Mutating a nanobody against a bacterial acetyltransferase

The target was the [ribosomal protein bS18]-alanine N-acetyltransferase of a Marinimicrobia bacterium, possibly just one domain of it: MIISAHLSQLDEIVSIENSSFEKPWTRNQIKGDIQANISSENWVYTLDGKVVGYIFGWISQNKFHLHNIAVHPDHLRKKIGKKLIKHIILIVADQKVNVILLEVSVNNFSARKCYQSLGFVQTGIRKDYYSKGDDAILYNLEIN

The starting nanobody was: EVQLVESGGGLVQAGGSLRLSCVASGITIAGDVMAWYRQPPGNERDWVATILGTSTAYADSVKGRFTVSRDNAKNTLYLQMNSLEPEDTATYYCWDKNKRIWGQGTLVTVSS

In silico complex, binder last:
């Protein structure tokens, strides 16, 4: 079940964040994102009442900027990330969004394959964006 | 070379006002999601306000008293703080969400 992110889920989101990223967002940054609900679309995927994935982003100038997406390590082979992105596509289509923008590590092959399968197209590279040798690939998905 | 530098902190009596500035160098903040956070003594950093373009959001504890704004020509983020209370005592930090850069902080002390 995909539902809006809520502060009651903060500990579960932080746990996934800490296990998913080398440089995770802090608890208070995630809390701030949930509270700062200006043009934000922050959603969680739940299984049996437990958070197993999330997607955070915001809308500016008819564009959705995907800020953060993660799936609990024990649930990676269930297409949860893909389902979260498809949910965002549906939600933002009603909000005059023309494009979804994201940045992903060149070394995150699983995420890149997922984005490509959903029709995201590479639009650029930011060299050494995350760290030396860890470039960010820029992807766009046009919403028709 | 890339940094955010906060200023405008200091000692102020309850009921008073301060304006904080956050000047960016080495980057352009126009178009970015910018935020203010504060760290009260002995506590974690808490969200205060966020701005994207002309859209703003505020923590409940500061609504109606604080105003976030930006001047893109000066590459500067502002926080106008009115009706200050002793509970507003904290080190205030600016945050560029897109670039993931914190400022160094400026201390605000509100005396009763």
């Amino acid at each position: 079940m995909i539902i809006s992110a809520h502060l009651s889920q903060l500990d579960e989101i932080v746990s996934i964040e800490n296990s998913s990223f080398e440089k995770p967002w802090t608890r208070n940054q995630i809390k701030g994102d949930i509270q700062a609900n200006i043009s934000s679309e922050n959603w969680v995927y739940t299984l049996d009442g437990k958070v197993v994935g999330y997607i955070f982003g915001w809308i500016s100038q008819n564009k959705f900027h995907l800020h953060n997406i993660a799936v609990h390590p024990d649930h990676l082979r269930k297409k949860i990330g893909k389902k979260l992105i498809k949910h965002i596509i549906l939600i933002v289509a009603d909000q005059k969004v023309n494009v979804i923008l994201l940045e992903v590590s060149v070394n995150n092959f699983s995420a890149r394959k997922c984005y490509q399968s959903l029709g995201f197209v590479q639009t650029g590279i930011r060299k050494d964006y995350y760290s030396k040798g860890d470039d960010a690939i820029l992807y766009n998905l046009e919403i028709n | 070379e890339v940094q955010l530098v906060e200023s405008g902190g200091g000692l102020v009596q309850a009921g008073g006002s301060l304006r904080l500035s956050c000047v960016a160098s080495g980057i352009t903040i126009a178009g970015d999601v910018m935020a203010w956070y504060r760290q009260p003594p002995g506590n974690e950093r808490d969200w205060v306000a966020t701005i994207l373009g002309t859209s703003t959001a505020y923590a409940d504890s500061v609504k109606g008293r604080f105003t976030v704004s930006r001047d893109n020509a000066k590459n500067t983020l502002y926080l106008q703080m009115n009706s200050l209370e002793p509970e507003d005592t904290a080190t205030y930090y600016c945050w560029d969400k897109n670039k993931r850069i914190w400022g160094q902080g400026t201390l605000v002390t509100v005396s009763s």

Residues are numbered sequentially along each chain, not by an antibody scheme. All structures and binding outcomes here were predicted by computer, not measured.

The site spanned helices, strands and loops of the target. Initially, the nanobody's CDR3 lay against target Trp25, Gln29, Trp58 and His67, and its Lys97 formed a salt bridge with target Asp33. CDR2 met target Ala36, Ile38 and Ser60. Each design was made from the best so far, the incumbent, and judged against it. Below, mutated residues belong to the nanobody, and their contact partners to the target.

The first design combined Thr56 to Ser and Ala57 to Leu in CDR2 with Asn98 to Glu in CDR3. Thr56 had grazed Ile38, Ala57 had rested on Ala36 and Ile38, and Asn98 had brushed Trp58 and Tyr129. This variant was predicted to bind far worse. It had no reliable pose, and no single mutation could be blamed.

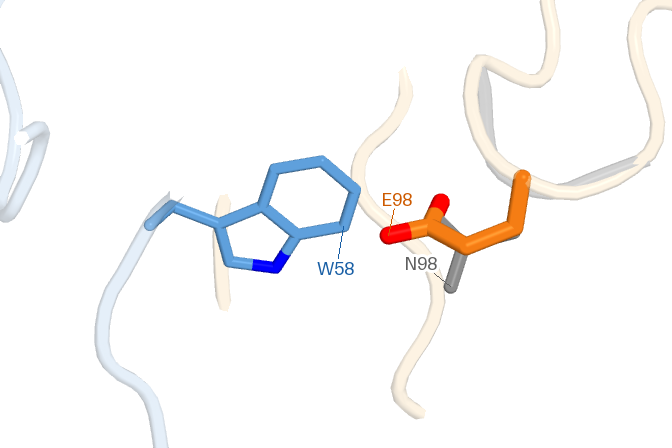
Asn98 to Glu near target Trp58, overlaid on the earlier pose, with the old side chain gray, the new one orange and target residues blue. These views use one predicted model apiece and draw its polar contacts as dashes; the text follows the consensus of the predictions, so the two can differ.

Next, Ile51 to Val shortened a CDR2 residue that had only skimmed Ile38. The predicted effect on binding was a reduction. No dependable pose emerged, and so faint a contact hardly explained the loss.

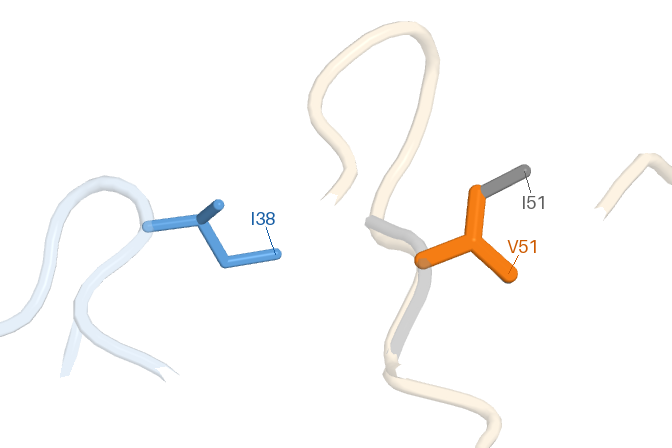
Ile51 to Val beside target Ile38, overlaid on the earlier pose.

Ser55 to Asn enlarged another CDR2 residue at the fringe of Ile38. Relative to the incumbent, it probably bound worse in the model. Its placement was uncertain, leaving the cause open.

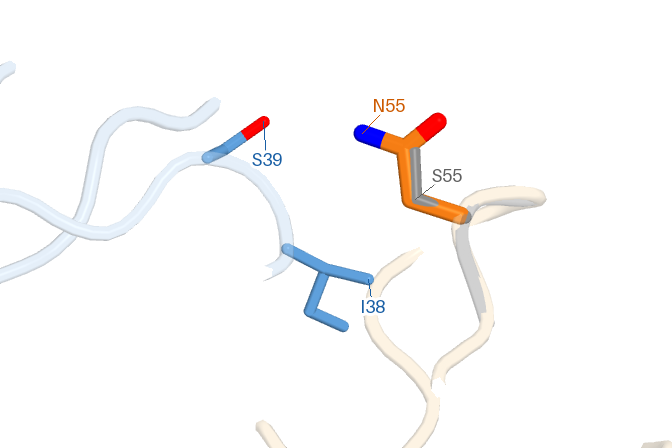
Ser55 to Asn near target Ile38 and Ser39, overlaid on the earlier pose.

Thr50 to Arg was paired with Ile51 to Phe. Thr50 had sat against Ile38, which Ile51 touched lightly. With both in place, predicted binding fell. The complex could not be modelled with confidence, though two bulkier neighbors may have crowded CDR2.

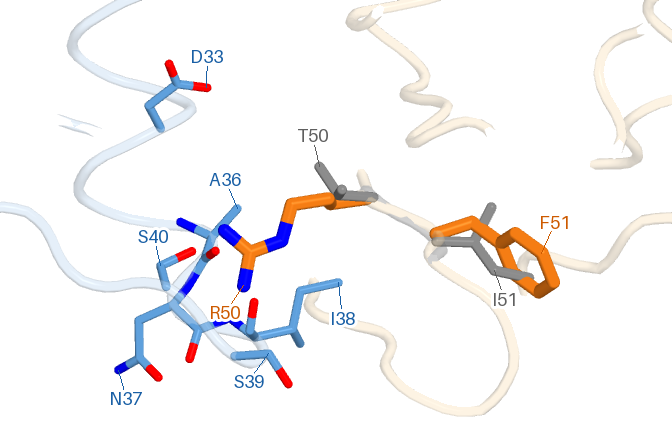
Thr50 to Arg and Ile51 to Phe near target Asp33 and Ala36 through Ser40, overlaid on the earlier pose.

In CDR1, Ile27 to Tyr came with Val33 to Ser. Ile27 had lacked a stable partner, while Val33 had leaned on Trp58. In their presence, modelled binding appeared greatly enhanced, and this design became the incumbent. The pose shifted, bringing Ser33 against His67 and Tyr27 just within reach of Arg126 and Tyr129. Target Arg126 gained a hydrogen bond to the backbone of nanobody Thr28 and a salt bridge to nanobody Asp32. These links plausibly outweighed the approach of Asp32 to the similarly charged target Glu103, and some lost packing on Ile38 and Trp58. Neither mutation could be credited alone.

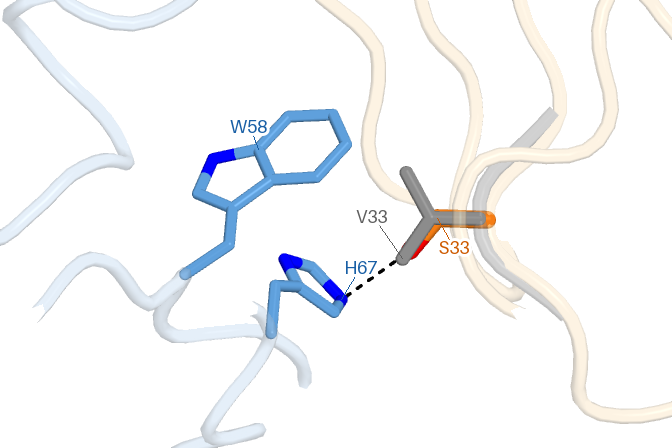
Val33 to Ser with target Trp58 and His67, the old binder overlaid on the new pose.

Ser55 to Asp altered a residue that now lay against Ser60 and hydrogen-bonded to it. Predicted binding held steady, so the incumbent stayed. Aspartate kept both contacts, apparently doing the same job as serine.

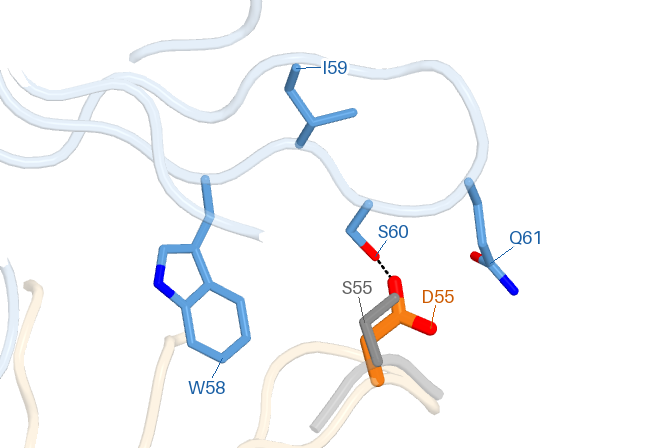
Ser55 to Asp beside target Trp58, Ile59, Ser60 and Gln61.

Thr54 to Glu changed a CDR2 residue that had brushed Gln61. This variant was predicted to bind no differently and was not adopted. Glutamate only grazed Ser60 and Gln61, suggesting a peripheral position.

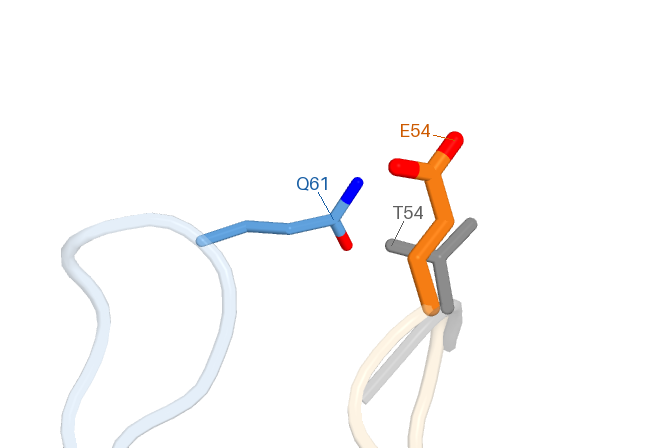
Thr54 to Glu near target Gln61.

Ala57 to Arg lengthened a side chain that now rested on Trp58. The computed effect was neutral, and the incumbent remained. Arginine retained that packing and hydrogen-bonded to Ser40 and the backbones of Ile38 and Ser39. Such bonds may merely have replaced bonds to water.

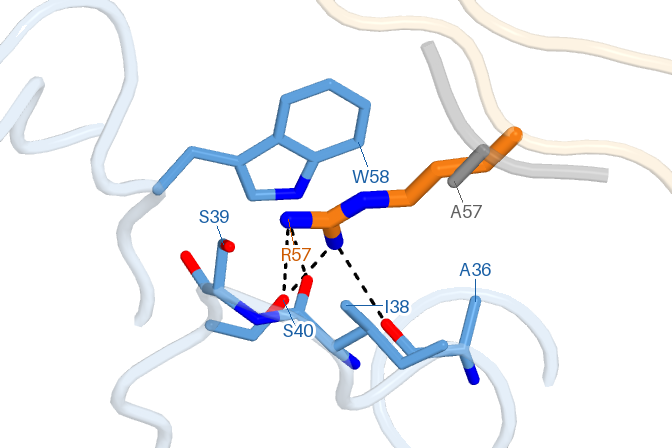
Ala57 to Arg among target Ala36, Ile38, Ser39, Ser40 and Trp58.

Ser33 to Val, Ser55 to Asn and, in CDR3, Lys99 to Arg followed together. Ser33 had contacted His67, Ser55 had bonded to Ser60, and Lys99 had both lain against and hydrogen-bonded to Tyr129. Relative to the incumbent, this design was expected to bind far worse. Val33 returned to Trp58, Asn55 moved to Ile38 and Ser39, and Arg99 stayed on Tyr129 but neared the positive Arg126. Nanobody Thr28 and Asp32 lost their links to Arg126, a likely contributor to the decline.

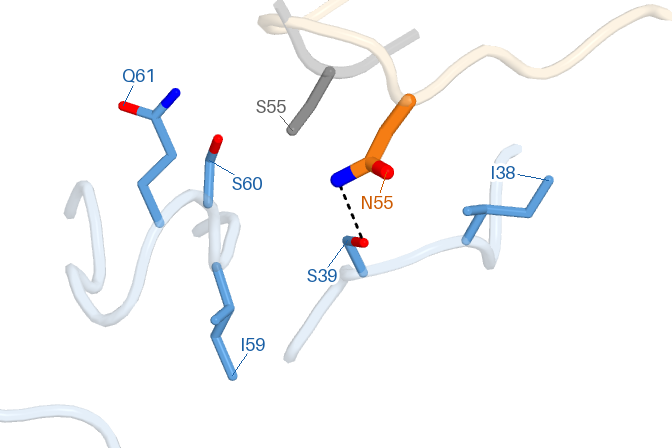
Ser55 to Asn with target Ile38, Ser39, Ile59, Ser60 and Gln61.

Another design joined Ser33 to Phe, Leu52 to Ile and Ser55 to Leu. The serines had met His67 and Ser60, respectively. Leu52, in CDR2, had nestled against Trp58, Ser60 and His65, with a backbone hydrogen bond to Ser60. With these in place, predicted binding fell sharply. No credible pose was found. Swapping small polar residues for large greasy ones could have been responsible, as could the altered branching at position 52.

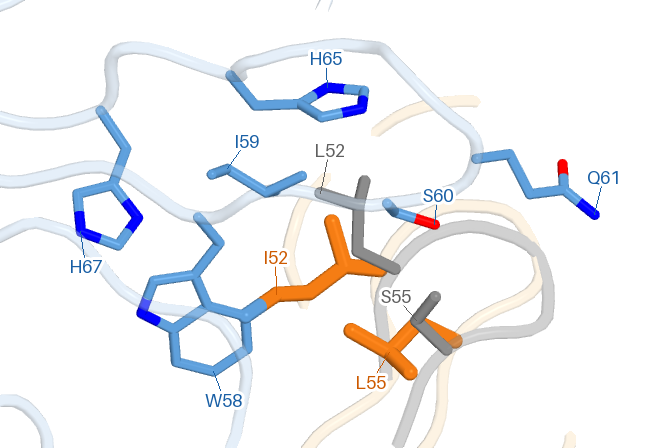
Ser55 to Leu and Leu52 to Ile near target Trp58 through Gln61, His65 and His67.

Ile51 to Leu accompanied Ser55 to Trp. Ile51 had skimmed Trp58, and Ser55 had bonded to Ser60. In their presence, modelled binding appeared diminished. Leu51 made no lasting contact, while Trp55 spread over Ser39, Trp58 and Ser60 without the hydrogen bond. Extra packing seemingly did not repay what the pair gave up.

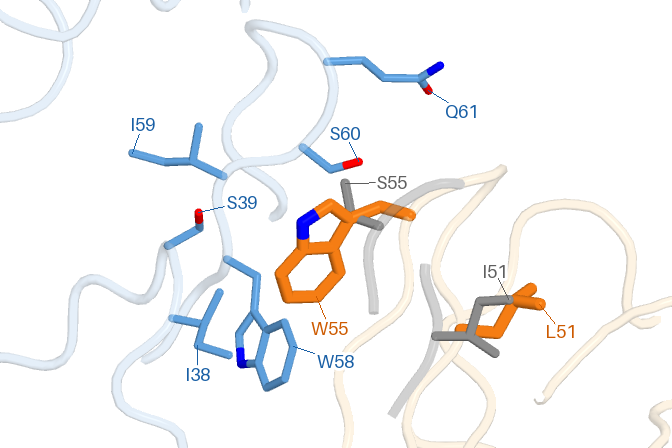
Ser55 to Trp and Ile51 to Leu with target Ile38, Ser39 and Trp58 through Gln61.

Thr54 to Glu, Ser55 to Asp and Ala57 to Arg were then combined, at positions that had met Gln61, Ser60 and Trp58, respectively. Predicted binding improved, making this the incumbent. All three kept those partners, and Arg57 added hydrogen bonds to the backbones of Ile38 and Ile59. Elsewhere, nanobody Ile101 reached Lys23 and nanobody Leu52 let go of Ser60. Each mutation had been neutral alone, so small benefits may have accumulated, but the contacts did not clearly explain the gain.

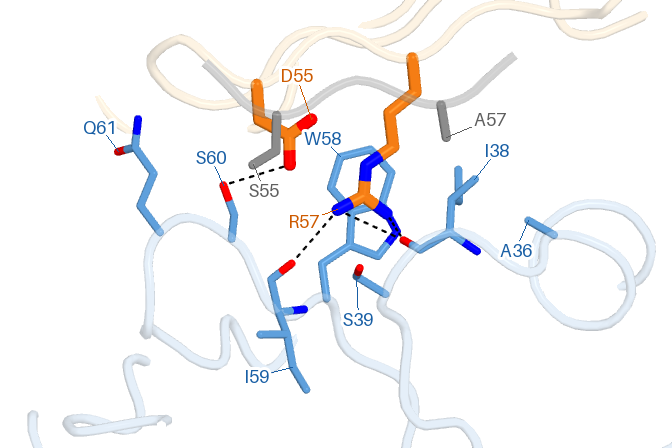
Ala57 to Arg and Ser55 to Asp with target Ala36, Ile38, Ser39 and Trp58 through Gln61.

Lys99 to Gly removed a side chain that had lain on Tyr129 and bonded to its backbone. This variant was predicted to bind better and became the incumbent. Gly99 hydrogen-bonded to Tyr129 through its own backbone, and nanobody Asp96 gained a bond to the same tyrosine, although hydrogen bonds to Asn28 and Ile59 disappeared. Glycine perhaps let CDR3 settle more closely while removing a positive charge from the vicinity of target Arg126.

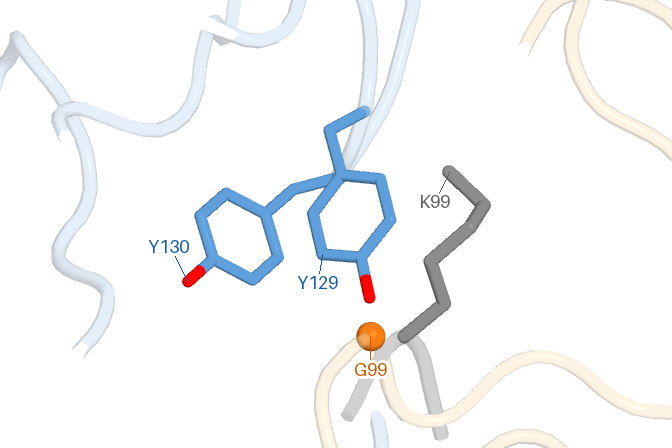
Lys99 to Gly beside target Tyr129 and Tyr130.

Asp32 to Glu, Leu52 to Thr and Trp95 to Leu touched all three CDRs. Asp32 had engaged Arg126 and Tyr129, Leu52 had contacted Trp58, Ser60 and His65, and Trp95 had covered Trp25 and Gln29. The predicted effect was a large reduction. Glu32 kept the salt bridge but lost the Tyr129 hydrogen bond. Thr52 still met Trp58 and His65 and bonded to Ser60 through its backbone, while Leu95 merely brushed Gln29. Lost aromatic packing was one plausible cause among several.

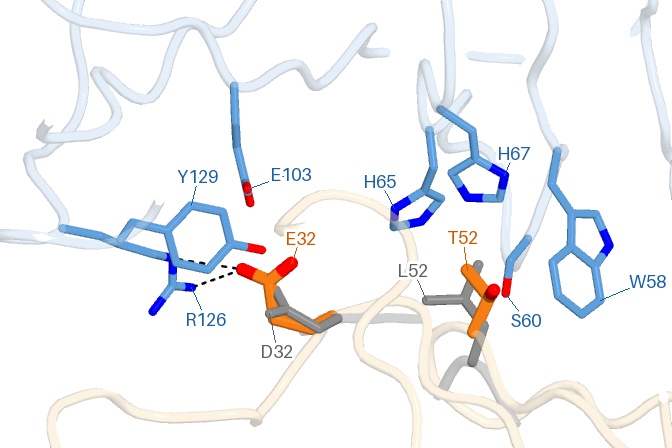
Leu52 to Thr and Asp32 to Glu with target Trp58, Ser60, His65, His67, Glu103, Arg126 and Tyr129.

Arg57 to Ala came with Gly99 to Arg. Arg57 had rested on Trp58, and the Gly99 backbone had bonded to Tyr129. Relative to the incumbent, computed binding was far worse. Ala57 still reached Trp58, and Arg99 lay against Tyr129 and bonded to its backbone. However, nanobody Tyr27 left Tyr129, and nanobody Ser33 lost a hydrogen bond to His67. A long cation at position 99 may have disturbed CDR1, though the reversal at 57 could also have contributed.

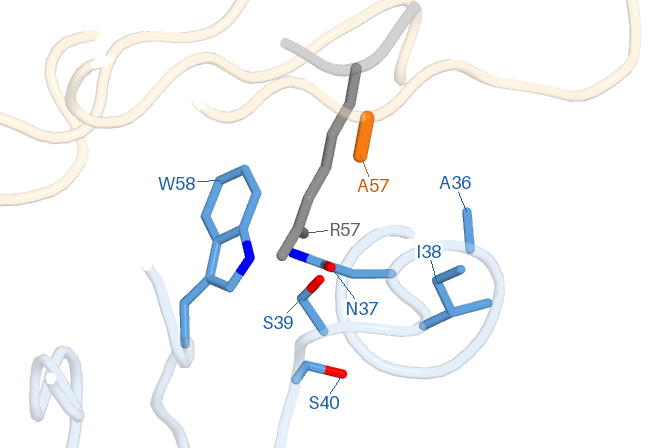
Arg57 to Ala near target Ala36 through Ser40 and Trp58.

Tyr27 to Leu was paired with Leu52 to Arg. Tyr27 had rested on Tyr129, and Leu52 on Trp58, Ser60 and His65. With both in place, predicted binding fell steeply. No trustworthy pose resulted. Losing a ring contact or forcing a charge against the target's strands could each have been costly.

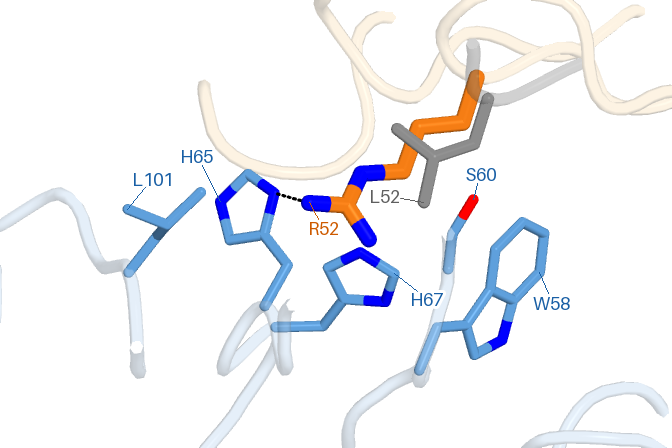
Leu52 to Arg near target Trp58, Ser60, His65, His67 and Leu101.

The best design overall carried Ile27 to Tyr, Val33 to Ser, Thr54 to Glu, Ser55 to Asp, Ala57 to Arg and Lys99 to Gly. It had a confidently modelled interface and was predicted to bind far better than the start: EVQLVESGGGLVQAGGSLRLSCVASGYTIAGDSMAWYRQPPGNERDWVATILGEDTRYADSVKGRFTVSRDNAKNTLYLQMNSLEPEDTATYYCWDKNGRIWGQGTLVTVSS

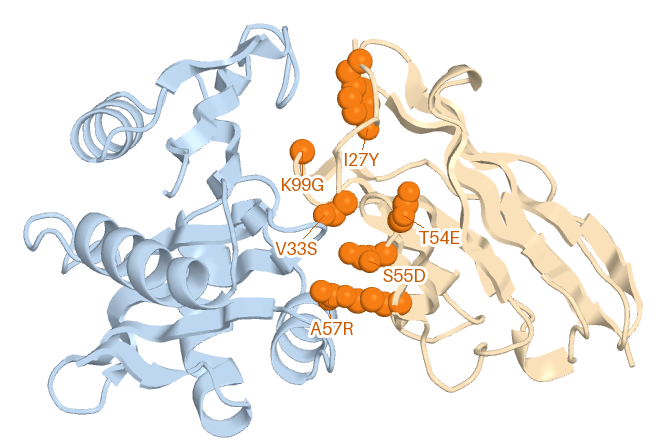
The whole final complex, with the target pale blue, the nanobody pale orange and side chains that differ from the start as orange spheres.

The predictions favored a nanobody that gripped the target's Arg126 to Tyr129 loop, using an aromatic Tyr27, the Thr28 backbone, acidic Asp32 and Asp96, and a minimal Gly99. Against the target's strands, they favored small polar Ser33 at His67, hydrophobic Leu52 on Trp58 and His65, and a short hydrogen-bonding residue, Ser55 or Asp55, at Ser60. Glu54, Asp55 and Arg57 helped only when combined. In CDR3, Trp95 supplied packing on target Trp25 and Gln29, while Lys97 and Arg100, never mutated, formed salt bridges to target Asp33 and Glu17.

The predictions disfavored Val at 51 and Asn at 55, each tested alone in the starting design. They also disfavored designs with hydrophobic residues at 33 or 55, Arg at 99, or replacements for Tyr27, Leu52 or Trp95, though that evidence came from combined mutations and was less specific.